# Nanobody mutants against *Fructobacillus fructosus* single-stranded DNA-binding protein

Target, single-stranded DNA-binding protein: MINRVVLTGRLTKDVEVRYTQSGVAVGSFNLAVQRPFKDANGERESDFINAVIWRKAAENFANFTGKGALVAIEGRLQTRN

Starting nanobody, numbered sequentially along the chain: QVKLEESGGGLVQAGRSLRLSCAASEHTFRIYQMGWFRQAPGKERESVAVINLLEGSTSYADSVKGRFTISRDNAKKTLYLQMNSLKPEDTAVYYCAAFYLGGGIFFSWGQGTQVTVSS

This is the structural model for those sequences.
């Protein structure tokens, strides 16, 4: 089954890195994704997407980026309760 | 995976200049951010300069502002670091890094190139 998300957006804050009991790095972040069109006031609204990145990529992502950084991500859509 | 290969390091007298180069191998991956990091003996690796290829912006560590310039030749897919007015405190192994997409979010380091600045 196809499940792929590719986004470009800005980090709303620094990536938060935590570690599981087994030592696996987990990075949490929020991405502001600007909509492709303007509203009636000439302004572009943003969608705010929560994302999770794992393991070494999480540590590298956090170290390479910061609040306000423009980034691109590629992954899969997942729901959570 | 993107392979990164640094060159241009060496021994140089304080006050002189060096230019580091980083060649990136290319396949189907899209590099969207690159940077230079350095690690001095006994210290943690630190960011030196970053270029964002999505918007063309650059940022620098305070300790190198006004002395170092990051740039990229898109045709040659080569990243540069022009290091002017070198100080002994700039002595470190310098690493090229790339952040890229290719079925996920990926990050690669080069092997590093030694820069030694003598008094």
């Amino acid at each position: 089954m196809i499940n792929r998300v590719v986004l470009t957006g800005r980090l709303t804050k620094d990536v938060e890195v935590r570690y599981t009991q087994s030592g696996v790095a987990v990075g949490s972040f929020n991405l502001a994704v600007q909509r492709p069109f303007k509203d009636a006031n000439g302004e572009r609204e943003s969608d705010f997407i929560n994302a999770v990145i794992w393991r070494k990529a999480a540590e590298n992502f956090a170290n390479f980026t910061g609040k306000g950084a423009l980034v691109a991500i590629e992954g899969r859509l997942q729901t959570r309760n | 995976q993107v392979k990164l290969e640094e060159s241009g390091g060496g021994l140089v007298q304080a006050g002189r200049s060096l230019r580091l180069s980083c060649a990136a191998s290319e396949h189907t991956f899209r590099i969207y951010q690159m940077g230079w990091f350095r690690q001095a003996p006994g210290k943690e690796r630190e960011s030196v300069a970053v270029i964002n290829l999505l918007e063309g912006s650059t940022s620098y560590a305070d300790s190198v502002k006004g002395r170092f310039t990051i740039s990229r030749d898109n045709a040659k897919k080569t990243l540069y670091l022009q290091m002017n007015s070198l100080k002994p405190e700039d002595t470190a192994v310098y690493y090229c890094a790339a952040f890229y997409l290719g079925g996920g979010i990926f990050f690669s380091w080069g092997q590093g190139t030694q820069v030694t600045v003598s008094s």

Nothing was measured in a laboratory; every structure and outcome here was computed.

## p.Tyr32Arg + p.Gly35Asn

These CDR1 residues had no assignable contacts, because the starting binder, the first incumbent, could not be placed reliably. Taken together, the mutations appeared to disfavor predicted binding. The mutant's position was also uncertain, leaving no structural explanation.

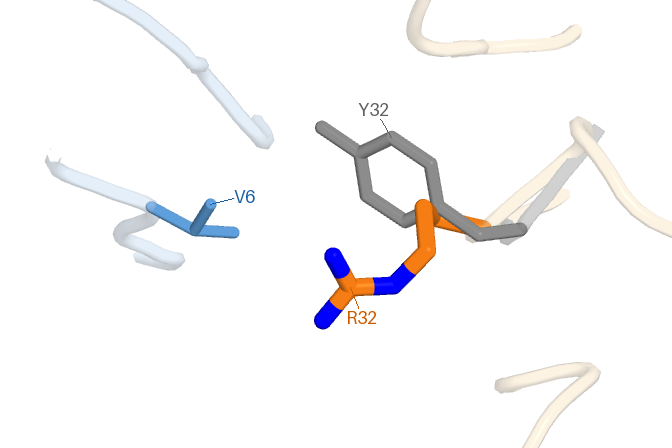
p.Tyr32Arg near target Val6, with the old binder laid onto the new pose (old side chain gray, new orange, target residues blue). The close-ups each come from a single predicted structure, whose polar contacts are dashed; the text follows the consensus of the predictions, so the two can differ.

## p.Asn52Met + p.Gly103Phe

Neither Asn52 in CDR2 nor Gly103 in CDR3 had an established partner. The variant carrying these hydrophobic replacements lost predicted affinity. No dependable pose emerged to show why.

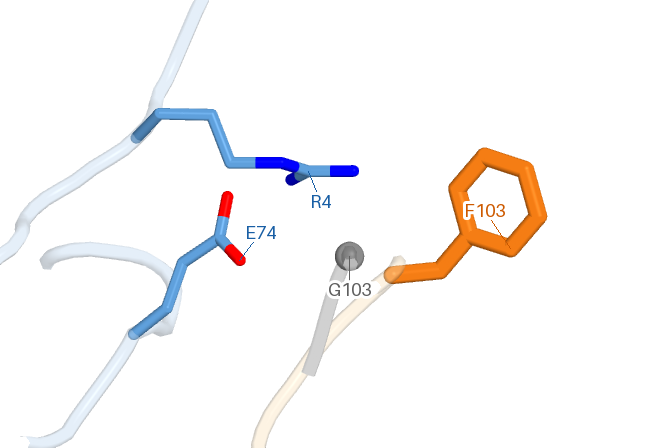
p.Gly103Phe beside target Arg4 and Glu74.

## p.Leu101Arg

CDR3 Leu101 likewise had no defined contacts. Modeling suggested that, upon p.Leu101Arg, the binder lost affinity for the target. The added charge may have been unwelcome, but the placement remained too doubtful to tell.

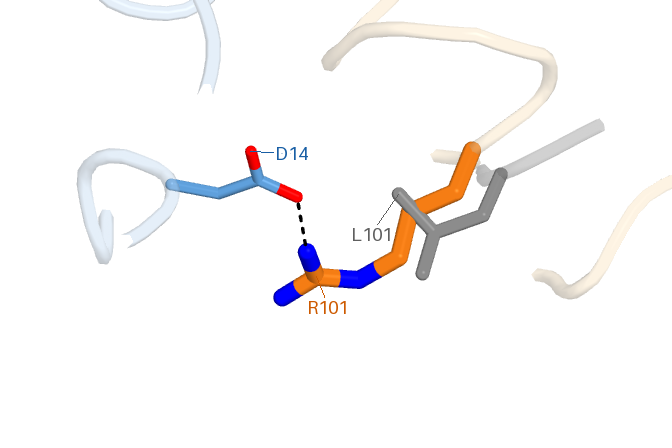
p.Leu101Arg near target Asp14, with the old binder laid onto the new pose.

## p.Leu54Phe + p.Phe99Trp

This mutant enlarged CDR2 Leu54 and CDR3 Phe99, both without known partners. In predicted binding, the pair underperformed the incumbent. Extra aromatic surface did not settle the binder on a site.

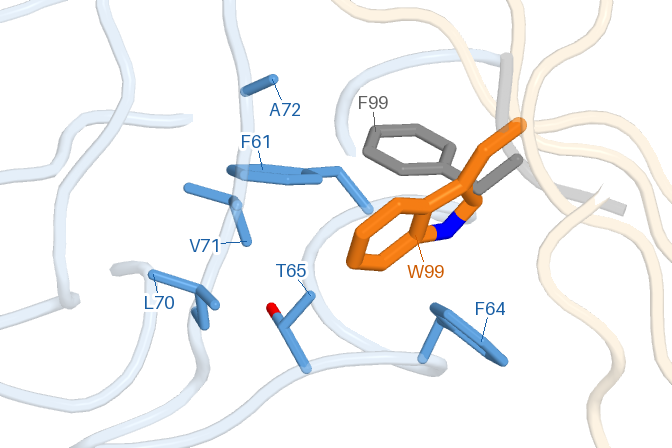
p.Phe99Trp among target Phe61, Phe64, Leu70 and Ala72.

## p.Phe99Tyr

This mutation added a hydroxyl to Phe99, whose contacts were still undefined. With it, the complex was expected to form far more readily, and the mutant became the incumbent. Tyr99 lay against target Phe61, Phe64 and Ala72 and hydrogen-bonded to the Ala72 backbone. The ring probably suited the two helical phenylalanines, while the hydroxyl anchored it to the neighboring strand.

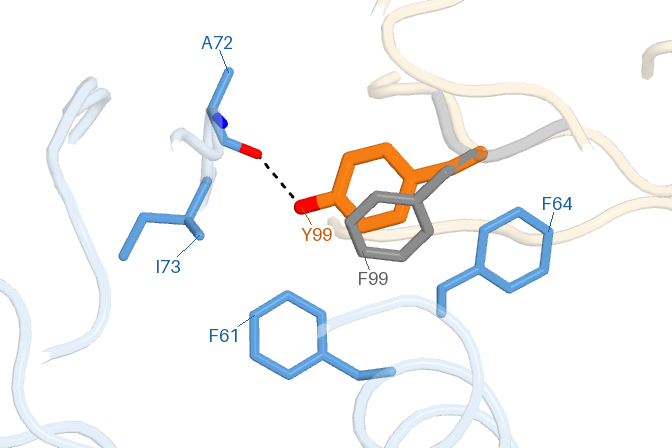
p.Phe99Tyr beside target Phe61, Phe64, Ala72 and Ile73.

## p.Glu55Asp + p.Tyr99Gly

CDR2 Glu55 formed a salt bridge with target Arg10 and touched Leu70, while Tyr99 held the contacts just described. Together, the mutations appeared to disfavor predicted binding strongly. The binder no longer had a reliable pose. Glycine removed both ring and hydroxyl, a likely cause, although the shortened acid may have contributed.

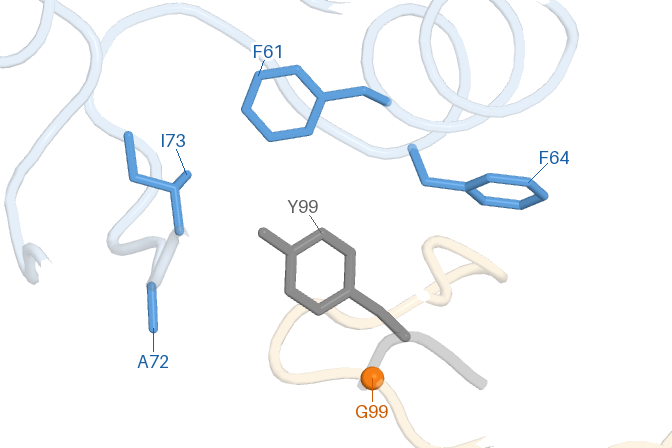
p.Tyr99Gly beside target Phe61, Phe64, Ala72 and Ile73.

## p.Asn52Trp + p.Leu101Tyr

Binder Asn52 hydrogen-bonded to the backbone of target Leu70, and Leu101 rested on target Ala72, Ile73 and Glu74. The double variant lost much of its predicted affinity. Its placement became uncertain, perhaps because one or both large rings crowded the target strand.

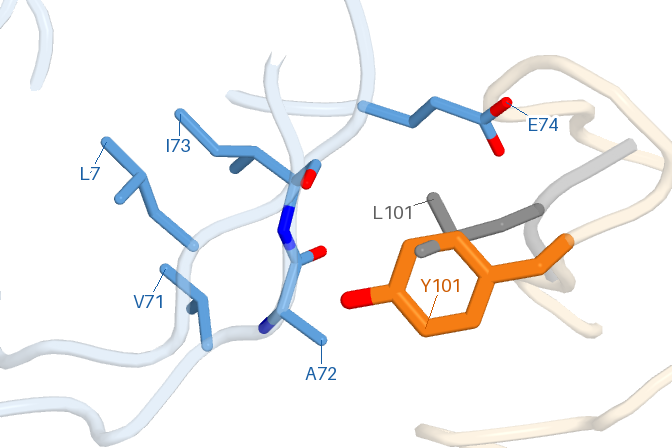
p.Leu101Tyr near target Ala72, Ile73 and Glu74, with the variant laid onto the earlier pose.

## p.Glu55Asp

Here the binder's partner for target Arg10 and Leu70 was shortened alone. Modeling suggested that the binder lost affinity. Asp55 kept both contacts, so they did not explain the loss; glutamate's longer reach may have allowed better geometry. The milder penalty here implicated p.Tyr99Gly in the earlier pair's large drop.

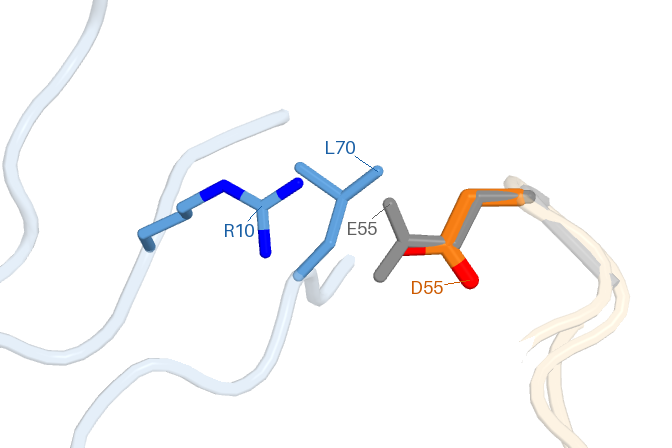
p.Glu55Asp beside target Arg10 and Leu70.

## p.Val50Leu + p.Gly102Asp

CDR2 Val50 only grazed target Phe64, as CDR3 Gly102 did target Glu74. This set outperformed the incumbent in predicted binding and replaced it. Leu50 now packed against Phe64, whereas Asp102 remained marginal. Binder Gln33 also gained a hydrogen bond to the Phe64 backbone, and binder Ile105 reached target Phe61. Leucine's extra length plausibly filled a gap, but neither mutation was tested alone.

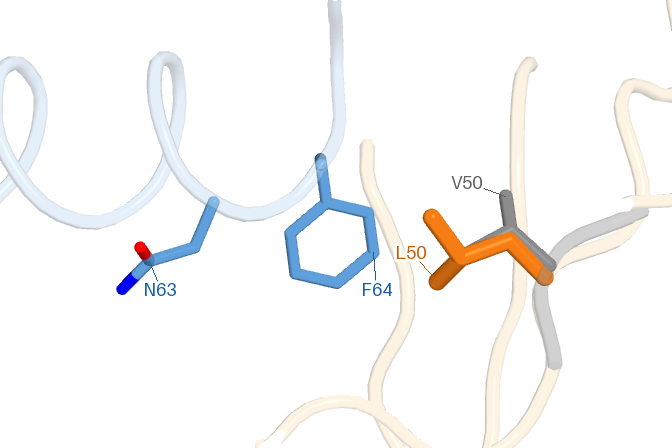
p.Val50Leu beside target Asn63 and Phe64.

## p.Gln33Leu + p.Glu55Pro

CDR1 Gln33 both packed against and hydrogen-bonded to target Phe64, while Glu55 paired with target Arg10 and touched Leu70. With these mutations, the complex was expected to form far less readily. No trustworthy pose remained. Both polar side chains were gone, and proline may also have distorted CDR2.

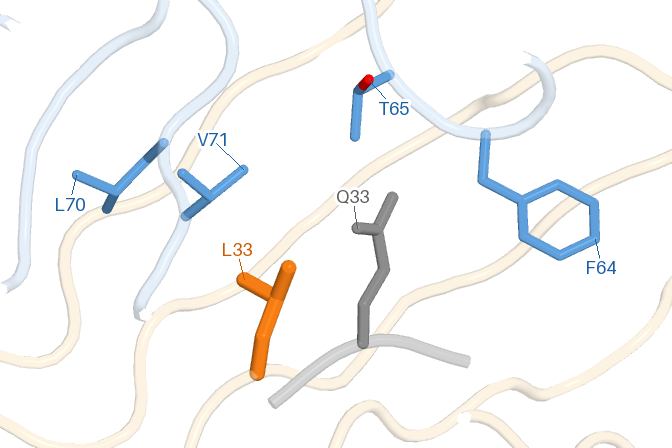
p.Gln33Leu near target Phe64, Thr65, Leu70 and Val71.

## p.Asn52Tyr + p.Phe107Ile

Asn52 bonded to the target's Leu70 backbone, and CDR3 Phe107 covered target helix residues Ala57, Asn60, Phe61 and Phe64. As a pair, the mutations appeared to disfavor predicted binding heavily. The pose changed: Tyr52 met target Arg18 and hydrogen-bonded to the Tyr19 backbone, while Ile107 found no lasting partner. Losing either original interaction could have dislodged the binder.

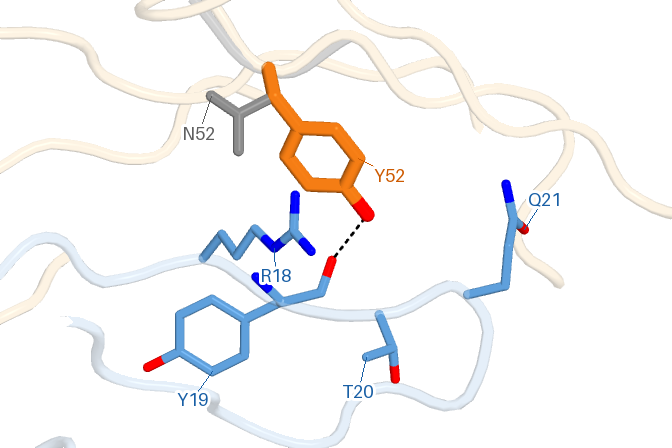
p.Asn52Tyr near target Arg18 and Tyr19, with the old binder laid onto the new pose.

## p.Tyr99His + p.Gly104Tyr

Tyr99 joined target Phe61 and Phe64 to the Ala72 backbone; CDR3 Gly104 just brushed target Glu74. This variant suffered a large loss of predicted affinity. His99 retained only Phe61, and Tyr104 merely skimmed target Ile53, Trp54, Ala57 and Glu74. Binder Ile105 and Trp109 lost their contacts with Phe61 and Phe64, respectively. Histidine was probably too short to replace tyrosine, though bulk at 104 may also have interfered.

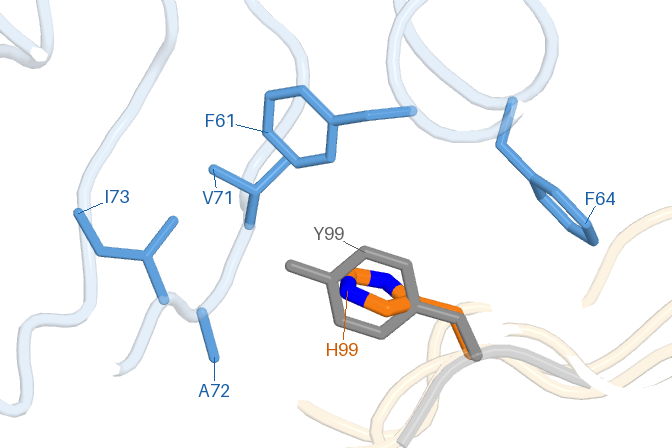
p.Tyr99His beside target Phe61, Phe64 and Ala72.

## p.Met34Ile + p.Phe106Gly

CDR1 Met34 made slight contact with target Phe64, and CDR3 Phe106 had no consistent partner. Modeling suggested that the binder gained affinity, making this mutant the incumbent. Neither new residue engaged the target steadily, and binder Gln33 lost its hydrogen bond. The contacts did not explain the gain, which may have come from altered loop shape.

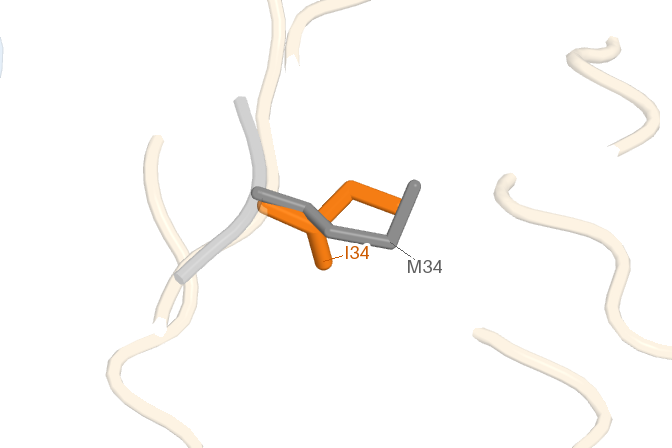
p.Met34Ile, with no target residue close enough to draw.

## p.Asn52Val + p.Gly104Leu

Asn52 still bonded to the target's Leu70 backbone, and Gly104 sat at the edge of target Glu74. In predicted binding, this set fell far short of the incumbent. The pose became unreliable. Valine's side chain could not hydrogen-bond, and leucine may have restricted CDR3; their effects could not be separated.

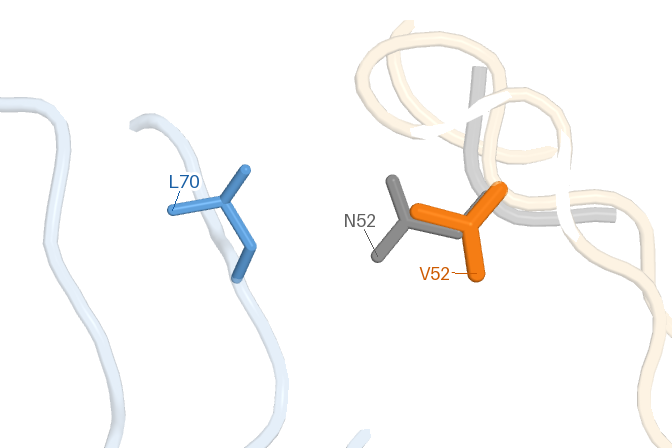
p.Asn52Val near target Leu70, with the variant laid onto the earlier pose.

## p.Leu54Met + p.Gly103Asn

Leu54 lay across target Leu70, Val71 and Ala72, while the Gly103 backbone hydrogen-bonded to target Arg4 and Glu74. The mutant's complex was expected to form about as readily, and the incumbent stayed. Met54 kept leucine's partners and added target Thr8; Asn103 kept only the Glu74 bond. Both changes may have been tolerated, or they may have offset each other.

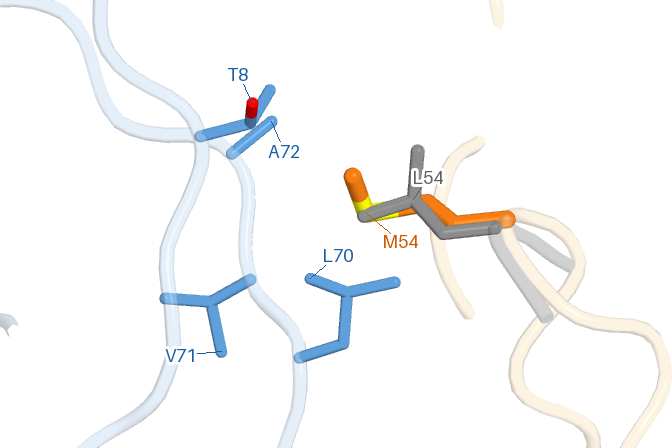
p.Leu54Met beside target Thr8, Leu70, Val71 and Ala72.

## p.Phe29Gly + p.Leu50Val

CDR1 Phe29 made no regular target contact, whereas Leu50 pressed against target Phe64. Combined, the mutations appeared to disfavor predicted binding sharply. Gly29 and Val50 had no stable partners, and binder Trp109 lost Phe64. This again suggested that position 50 needed leucine's reach, although removing Phe29 could have loosened CDR1.

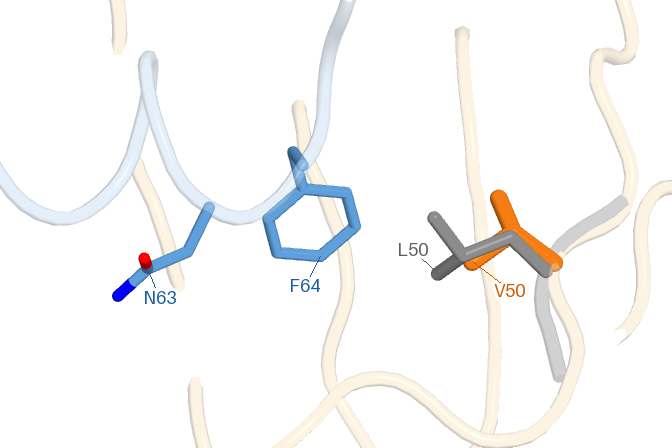
p.Leu50Val beside target Asn63 and Phe64.

## The resulting design

The best design carried p.Met34Ile + p.Val50Leu + p.Phe99Tyr + p.Gly102Asp + p.Phe106Gly. It had a confidently modeled interface and far better predicted binding than the start.

Final nanobody: QVKLEESGGGLVQAGRSLRLSCAASEHTFRIYQIGWFRQAPGKERESVALINLLEGSTSYADSVKGRFTISRDNAKKTLYLQMNSLKPEDTAVYYCAAYYLDGGIGFSWGQGTQVTVSS

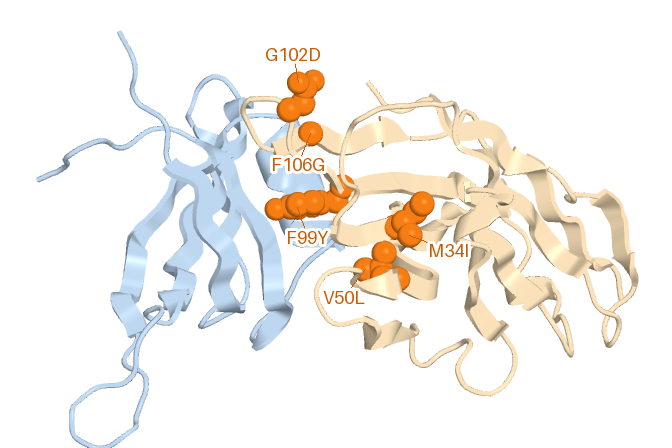
The final complex, with the target pale blue, the binder pale orange and side chains differing from the start as orange spheres.

## What the predictions favored

The predictions favored hydrophobic cover for the target helix around Phe61 and Phe64. Binder Tyr99 was the best-supported choice, combining aromatic packing with a hydrogen bond to the target's Ala72 backbone. Binder Leu50, Ile105 and Phe107 surrounded this patch, helped by Gln33, Ala97 and framework Phe37 and Trp109.

Along the target strand from Leu70 to Glu74, the models favored aliphatic side chains at binder positions 54 and 101, with methionine apparently acceptable at 54. The polar anchors were binder Asn52 to the target's Leu70 backbone, Glu55 to target Arg10, and the Gly103 backbone to target Arg4 and Glu74.

The predictions argued against aspartate at binder position 55 and, before any pose was established, arginine at 101. With less certainty, since these mutations came in pairs, they also discouraged replacing Tyr99 or Asn52, shrinking Leu50 or Phe107, and adding bulk at 101 or 104.